Nanobody against the Paenibacillus bL25 L25 domain, mutant by mutant

The target is the L25 domain-containing protein bL25 of the large ribosomal subunit, from Paenibacillus.

Target sequence: MALALQAERRVTETKGQLRQLRANGKVPGIVYGNGEENVPIVVDEKKLHPILAYHADSIVELDIPGIGTKQVRIESVQRDCLVGKCEHIDFRLVRGEADAGSKEAAEAEVDAARLEASAATES

Starting nanobody, numbered sequentially along the chain: QVQLQESGGGLVQAGGSLRLSCAASGRTFDIPLMGWYRQAPGKERELVATITRGGYTAYADSVRGRFTIARDNAKNTVYLQMNSLNPEDTAVYYCNAFVYDPETDEEYRYWGQGTQVTVSS

Co-folded model of the target and the binder:
Amino acid sequence: MALALQAERRVTETKGQLRQLRANGKVPGIVYGNGEENVPIVVDEKKLHPILAYHADSIVELDIPGIGTKQVRIESVQRDCLVGKCEHIDFRLVRGEADAGSKEAAEAEVDAARLEASAATES
Amino acid sequence: QVQLQESGGGLVQAGGSLRLSCAASGRTFDIPLMGWYRQAPGKERELVATITRGGYTAYADSVRGRFTIARDNAKNTVYLQMNSLNPEDTAVYYCNAFVYDPETDEEYRYWGQGTQVTVSS
Repeated sequence: MALALQAERRVTETKGQLRQLRANGKVPGIVYGNGEENVPIVVDEKKLHPILAYHADSIVELDIPGIGTKQVRIESVQRDCLVGKCEHIDFRLVRGEADAGSKEAAEAEVDAARLEASAATES
Repeated sequence: QVQLQESGGGLVQAGGSLRLSCAASGRTFDIPLMGWYRQAPGKERELVATITRGGYTAYADSVRGRFTIARDNAKNTVYLQMNSLNPEDTAVYYCNAFVYDPETDEEYRYWGQGTQVTVSS
């Protein structure tokens, strides 16, 4: 069963916005990678909690209205030092099954593609 | 609080190479995402490449296979190696960093001043 998480886009306009989102049971975050603009988002704290607790290393299907469903991994989590609640979360877009393993595999794939492009241009 | 200083731009002939550098200075903490954007005259700014602190890279389709982004975390510096340049790559290139700062509980997006890259035919 795939892990799914609903997200909503947000605008980063005002000081104190992040604190207000958390007061409403939301966790602010950002999605980046895959050659696309980063996307400021919010997710429901209650929905995020079990993913952080039991599936932090798993691929998550992040559904963002207007953009679609994206496969992501958790890249970084900032927690409140007093109570340990998630204060901010970073998601990294994955480019398919190769990225599911490790960053070394992703780096090797990029390096191999670059080498292949160089060989093609030498002909 | 964070300053981005770009270098390496200039004039180069088509087919040539150029290496851009961007050093981050100021209050130092982990910067999770750094990258390069570009803006040609009369066009909107576009993302070129990004790199995470952990080394995961991503590229716009228009530069994939020609550009390589790299990061030296010890120097807080990001590089963009640009090979096989063509006139369509002519633009002002901006270094960018996105930071959530837990001390201020705010998100910041920092930009460099931009460096001109001109590719002549």

Every structure here is a computer prediction, and each change in binding is a model's score of such a structure, not a laboratory measurement.

The first mutant carries two replacements in CDR3, Y100L and E106T. Together they are expected to hurt binding badly. In the baseline, the nanobody's Y100 packs against target L18, Q78 and H88 and hydrogen-bonds to target R22, while E106 lies against target K15 and hydrogen-bonds to the backbone of target G16. The model finds no trustworthy placement for the mutant, so its new contacts can't be read. A likely factor is lost polarity and charge: leucine can't hydrogen-bond to R22, and threonine has no negative charge to offer K15. The two effects can't be separated, and the baseline stays as it was.

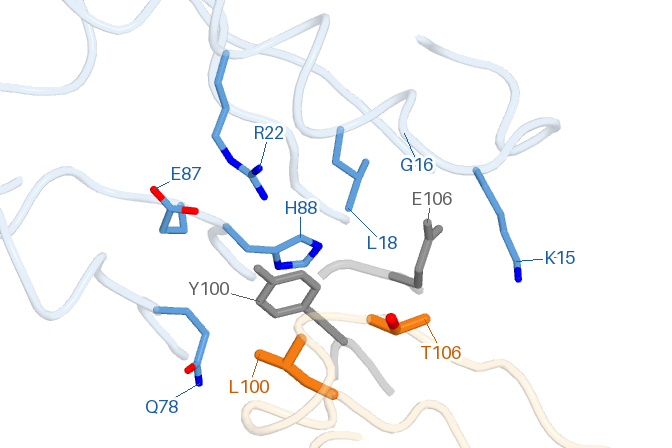
Close-up of Y100L and E106T laid onto the earlier design's pose, with the old side chains in gray, the new ones in orange and target residues K15, G16, L18, R22, Q78, E87 and H88 in blue. Throughout, dashed lines are the polar contacts of just the one model drawn; only those that persist from model to model count as bonds in the text.

Next come Y59F in CDR2 and F98N in CDR3. Predicted affinity decreases, though less drastically than with the first mutant. Y59 only grazes target G35 in the baseline, whereas F98 packs on target I30. Again the predicted pose is too uncertain to show what replaces those contacts. The loss may come mostly from position 98, where a small polar asparagine is a poor partner for a greasy isoleucine, but Y59F was not tried alone. Neither replacement is kept.

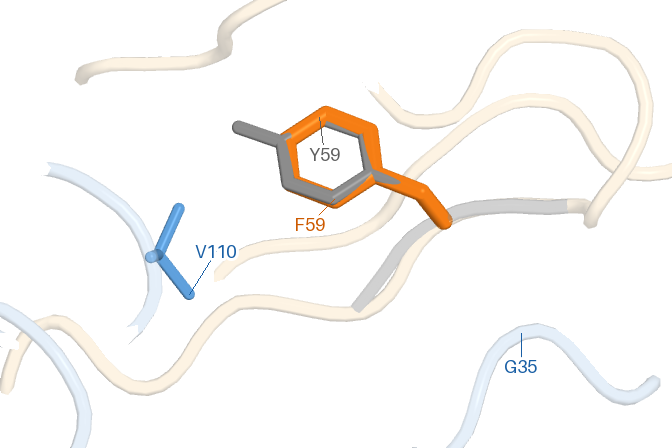
Close-up of Y59F laid onto the earlier design's pose, with target residues G35 and V110.

The next mutant combines two CDR2 replacements, T52D and Y59Q. This pair is expected to help, and both join the baseline. T52 packs on target Y32 and E75. D52 still packs on Y32 and now hydrogen-bonds to it, although its negative charge sits near that of E75, which should count against it. Q59, like the tyrosine before it, makes only slight contact, now with target N34 and G35. The whole pose also shifts, letting the nanobody's L33 reach target N38. The new hydrogen bond to Y32 may outweigh the repulsion, but the pair can't be split.

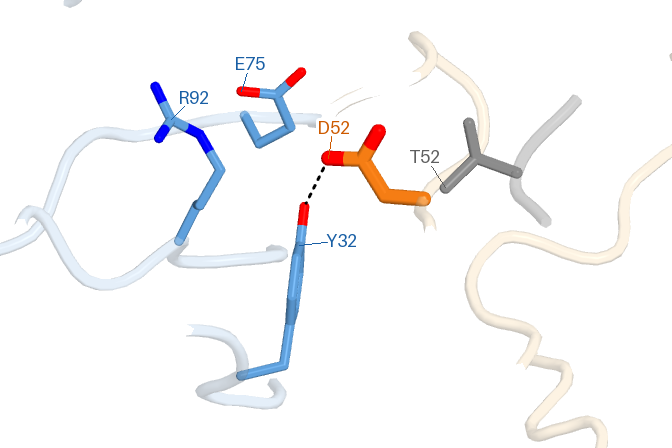
Close-up of T52D, with target residues Y32, E75 and R92.

D105Y and E106P, neighbors in CDR3, are tried together next. Predicted affinity decreases sharply. Baseline D105 forms a salt bridge with target R22, despite having the like-charged E87 nearby, and E106 still serves K15 and the backbone of G16. No reliable pose emerges for the mutant. Both replacements remove a negative charge facing a positively charged part of the target, which probably explains much of the loss. The baseline keeps D105 and E106.

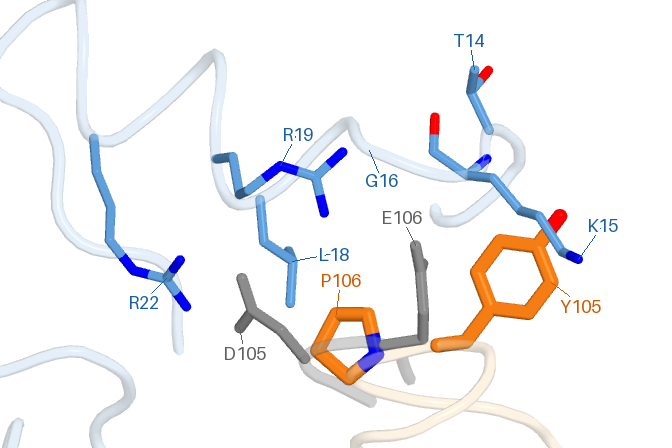
Close-up of D105Y and E106P laid onto the earlier design's pose, with target residues T14, K15, G16, L18, R19 and R22.

Now Y100R and P102G, both in CDR3. This mutant is expected to hurt binding severely. Y100 is the side chain that packs on target L18, Q78 and H88 and hydrogen-bonds to R22; P102 merely skims Q78. The mutant's own contacts can't be read with confidence. Arginine puts a positive charge where the partner is the positively charged R22, and it gives up the aromatic ring, so Y100R is the likelier culprit. P102G could still contribute. Both are dropped.

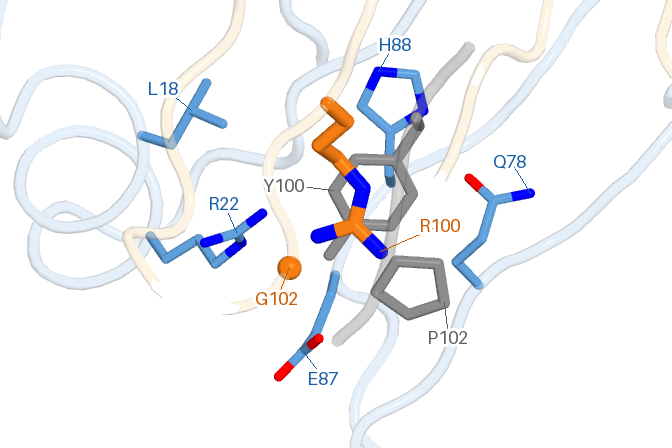
Close-up of Y100R and P102G, with target residues L18, R22, Q78, E87 and H88.

P32H in CDR1 is paired with P102R in CDR3. Predicted affinity increases, and both replacements are carried forward. P32 has only marginal contact with target D90. H32 packs on target Q78 and D90 and hydrogen-bonds to D90. R102, for its part, touches Q78 as lightly as the proline did. The pose moves as well. The visible gain is at position 32, where histidine can form a polar contact that proline's side chain can't, but a contribution from R102 can't be excluded.

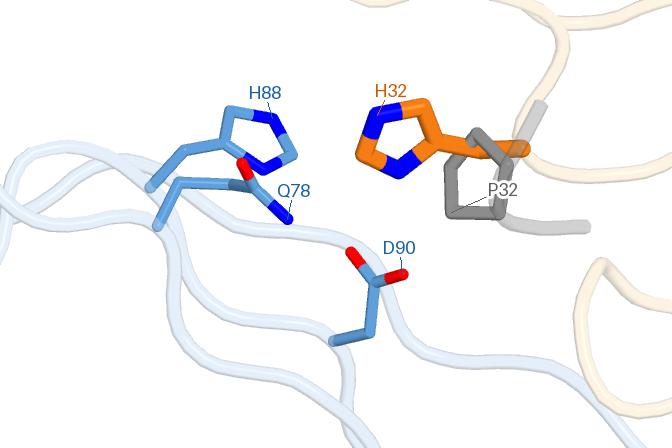
Close-up of P32H, with target residues Q78, H88 and D90.

A single replacement follows, E107D in CDR3, which shortens the side chain by one carbon and keeps its charge. Alone, it is expected to hurt. E107 forms a salt bridge with target R10, packs on L18 and H88, and hydrogen-bonds to H88. D107 keeps the salt bridge, but its other contacts move to target T12 and a backbone-to-backbone hydrogen bond with E13. The pose shifts, Y100 loses its packing on Q78, and E106 loses its hydrogen bond to the backbone of G16. The shorter acid probably can't serve R10 and H88 at once. E107 stays in the baseline.

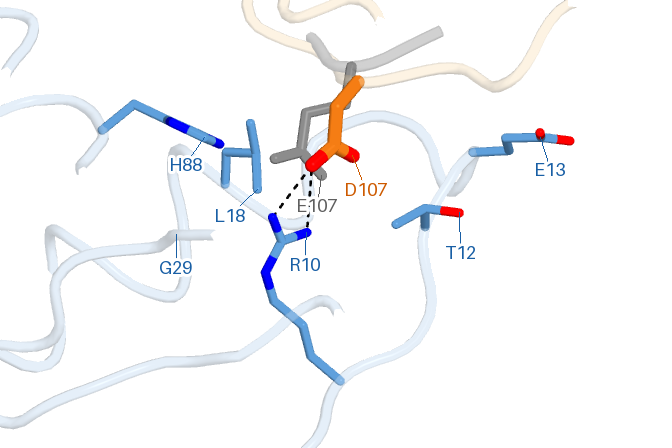
Close-up of E107D, with target residues R10, T12, E13, L18, G29 and H88.

The same E107D is now combined with F98Y, also in CDR3. Predicted affinity increases this time, and both enter the baseline. D107 makes the same contacts as in the previous mutant. Y98 keeps the packing on target I30, adds packing on H88, and hydrogen-bonds to R10 and H88. Nearby, Y108 now packs on target E13, and R109 trades a hydrogen bond to N38 for a salt bridge with E37. Since E107D alone lowers the prediction, F98Y makes the difference when D107 is present, plausibly because its hydroxyl restores a polar link to H88. F98Y without E107D remains untested.

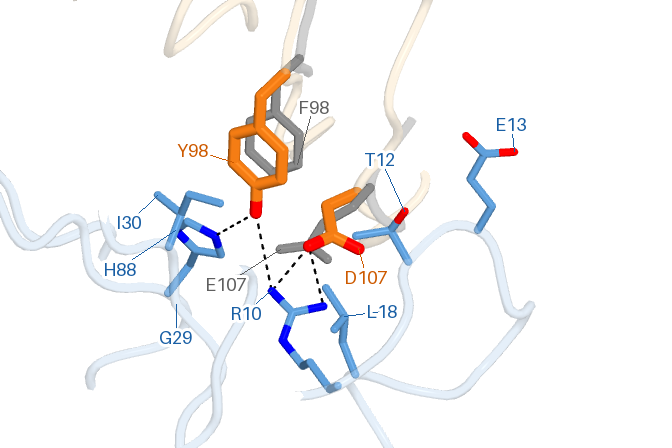
Close-up of F98Y and E107D, with target residues R10, T12, E13, L18, G29, I30 and H88.

R109F, late in CDR3, is tried alone. It is expected to help, and F109 joins the baseline. R109 has a salt bridge with target E37 and a hydrogen bond to the backbone of N38, while its own backbone hydrogen-bonds to E13. F109 keeps that backbone bond, gives up the side chain's polar contacts, and packs on target T12, N38 and P40. The nanobody's framework residue L47 also gains packing on E37, while Y37 loses its own. Here, it seems, a flat aromatic ring against P40 and its neighbors is worth more than a charge pair.

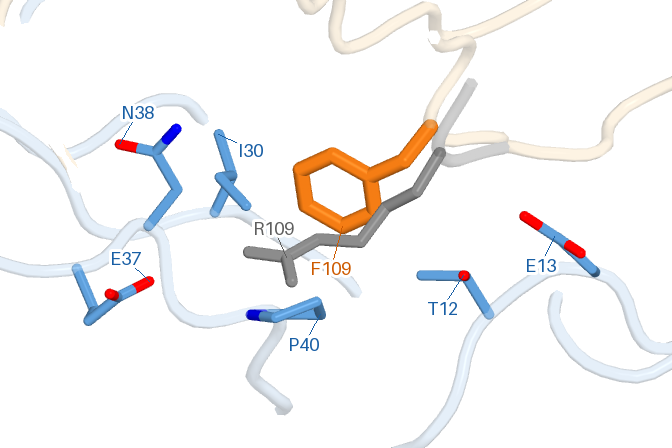
Close-up of R109F, with target residues T12, E13, I30, E37, N38 and P40.

L33T in CDR1 and Y108F in CDR3 make up the next mutant. Predicted affinity decreases. L33 packs on target Y32 and N38; T33 keeps only Y32. F108 still packs on target E13, just as Y108 does. Elsewhere, L47 no longer packs on E37, and D52 loses its hydrogen bond to Y32. The smaller, more polar threonine probably fills the space beside N38 less well, though Y108F may share the blame. The baseline keeps L33 and Y108.

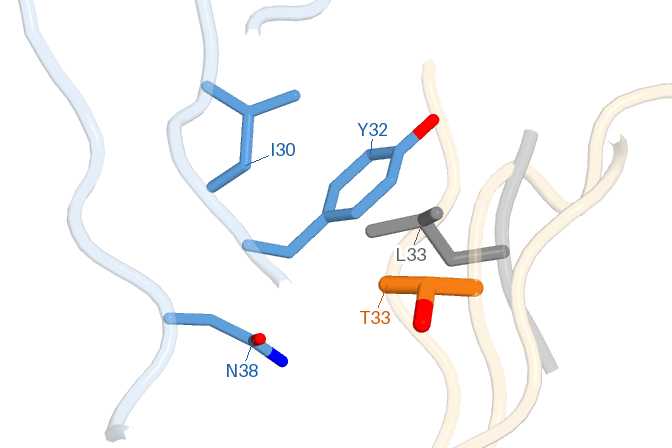
Close-up of L33T, with target residues I30, Y32 and N38.

G55R, in CDR2, is another single replacement. Predicted affinity is essentially unchanged, so G55 stays. The glycine has no steady contact with the target. R55 packs on target E109, and the nanobody's D61 picks up a salt bridge with target R95. These look like sensible charge pairings, yet they bring no predicted benefit, and the contacts alone don't say why.

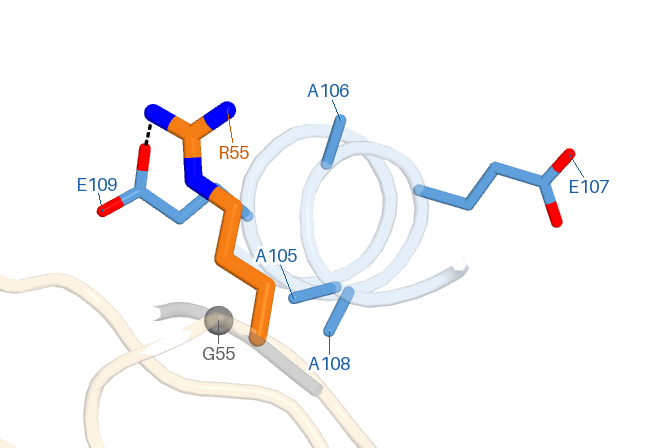
Close-up of G55R, with target residues A105, A106, E107, A108 and E109.

Next, L33E in CDR1 meets Y98K in CDR3. The pair is expected to be very damaging. L33 packs on target Y32 and N38, while Y98 packs on I30 and H88 and hydrogen-bonds to H88. With both replaced by charged side chains, the model no longer settles on a dependable pose. Burying charge against largely uncharged neighbors such as I30 and Y32 is probably costly. Which replacement does more harm is unknown, and both are dropped.

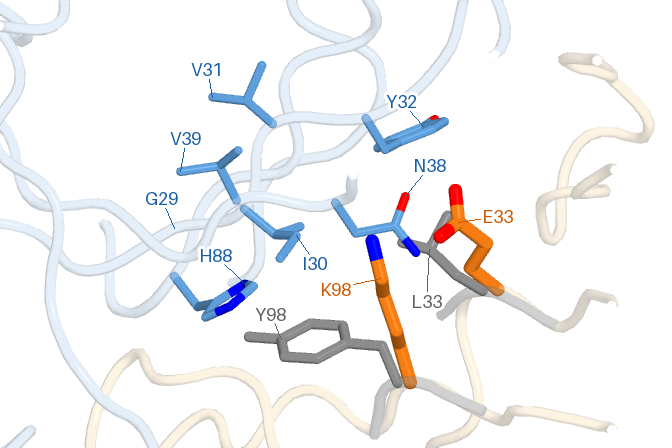
Close-up of L33E and Y98K laid onto the earlier design's pose, with target residues G29, I30, V31, Y32, N38, V39 and H88.

Y98I and Y108L, both in CDR3, swap two tyrosines for aliphatic side chains. Predicted affinity decreases steeply, and the resulting pose is too doubtful to interpret. Y98 brings packing on target I30 and H88 plus the hydrogen bond to H88; Y108 packs on E13. Isoleucine could still suit I30, but it has neither an aromatic ring nor a hydroxyl for H88, which may be why greasiness alone doesn't suffice. Y108L could also matter. The baseline is unchanged.

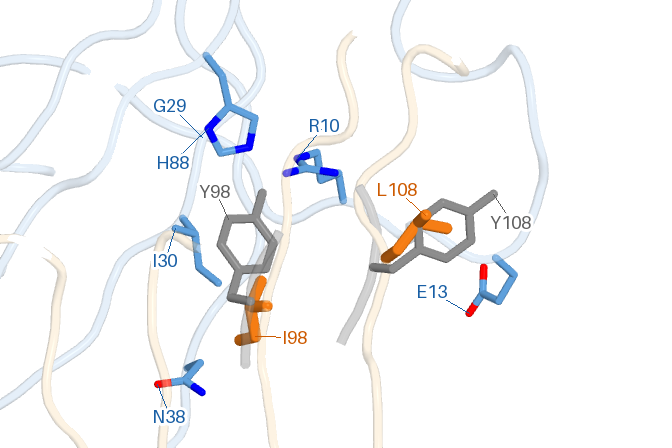
Close-up of Y98I and Y108L, with target residues R10, E13, G29, I30, N38 and H88.

In Y98W plus F109Y, both CDR3 positions stay aromatic. Even so, the mutant is expected to hurt binding badly. W98 packs on target T12, I30 and P40 but loses H88 altogether. Y109 only brushes I30, N38 and P40, where F109 packs firmly on T12, N38 and P40, and its backbone hydrogen bond to E13 disappears. D107 gains contacts with L18 and H88, while L33 loses N38. The larger tryptophan may be crowding residue 109 off its site, but the two replacements can't be told apart. Y98 and F109 remain.

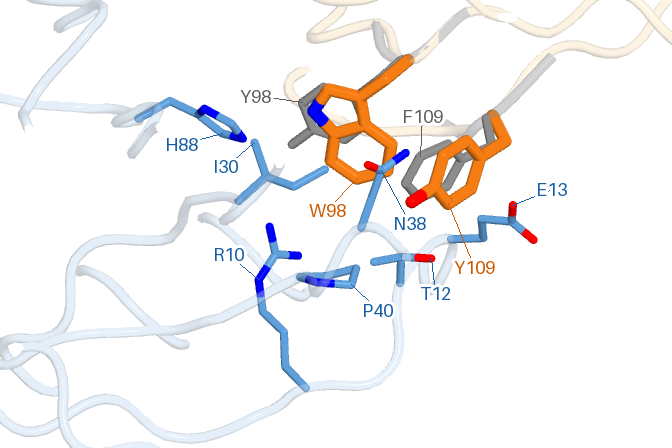
Close-up of Y98W and F109Y, with target residues R10, T12, E13, I30, N38, P40 and H88.

L33V in CDR1 comes with D107E in CDR3, which restores the original glutamate. Predicted affinity decreases. V33 still packs on target Y32 but loses N38. E107 keeps the salt bridge with R10 and the packing on T12, yet the backbone-to-backbone hydrogen bond with E13 is gone. The pose shifts: E106 regains its bond to the backbone of G16, while D52 loses Y32 and Y108 loses E13. Valine's shorter reach is one plausible cause and the lost backbone bond another. Neither replacement is kept.

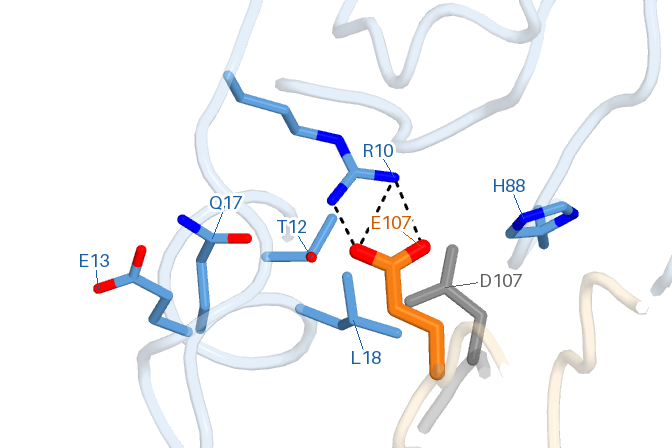
Close-up of D107E, with target residues R10, T12, E13, Q17, L18 and H88.

Y108Q in CDR3 is tried alone. Predicted affinity stays about level, and Y108 is retained. The tyrosine packs on target E13, whereas Q108 has only slight contact with T12. Losing that packing without a predicted penalty suggests that the ring contributes little here.

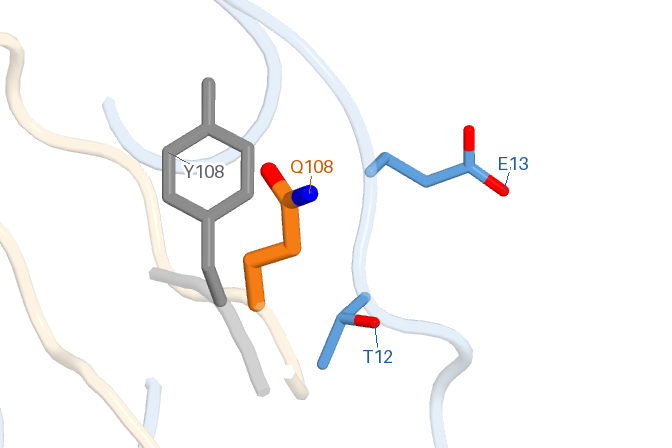
Close-up of Y108Q, with target residues T12 and E13.

The overall best is therefore the baseline reached with R109F. It carries P32H, T52D, Y59Q, F98Y, P102R, E107D and R109F, and its predicted affinity is much higher than the starting nanobody's.

Final nanobody: QVQLQESGGGLVQAGGSLRLSCAASGRTFDIHLMGWYRQAPGKERELVATIDRGGYTAQADSVRGRFTIARDNAKNTVYLQMNSLNPEDTAVYYCNAYVYDRETDEDYFYWGQGTQVTVSS

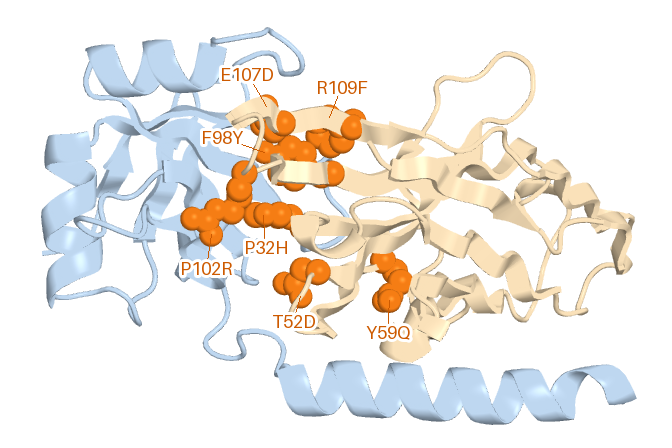
The whole final complex, with the target in pale blue, the nanobody in pale orange and the side chains that differ from the start as orange spheres.

So what does this target want from a binder? The predictions favor a CDR3 that mixes aromatic rings with acids. Position 98 wants tyrosine, which can pack on target I30 and H88 and also hydrogen-bond to H88; mutants with asparagine, lysine, isoleucine or tryptophan there all fare worse, though each carries a second replacement. Position 100 also appears to want tyrosine, for L18, H88 and R22, since the mutants with leucine and arginine both lose heavily, again in pairs. Position 109 favors phenylalanine over arginine, against T12, N38 and P40.

The acids face the target's basic residues: D105 pairs with R22, E106 lies against K15, and residue 107 pairs with R10. Removing the charge at 105 or 106 occurs only in mutants that do badly, always with another replacement. At 107 the better acid depends on its surroundings: aspartate lowers the prediction beside F98 but belongs to a better design beside Y98.

In CDR1, the predictions favor leucine at 33, packed on Y32 and N38; threonine, valine and glutamate all appear in weaker mutants, though never alone. Histidine at 32, near D90, and aspartate at 52, bonded to Y32, both arrive in helpful pairs, so their individual worth is less certain. Positions 55 and 108 look tolerant of the single replacements tried, G55R and Y108Q.

What to avoid, on these predictions, is charge against I30 and Y32, loss of the acids facing R22 and K15, and the assumption that any aromatic or greasy side chain will do at position 98. An extra contact is no guarantee either, as G55R shows.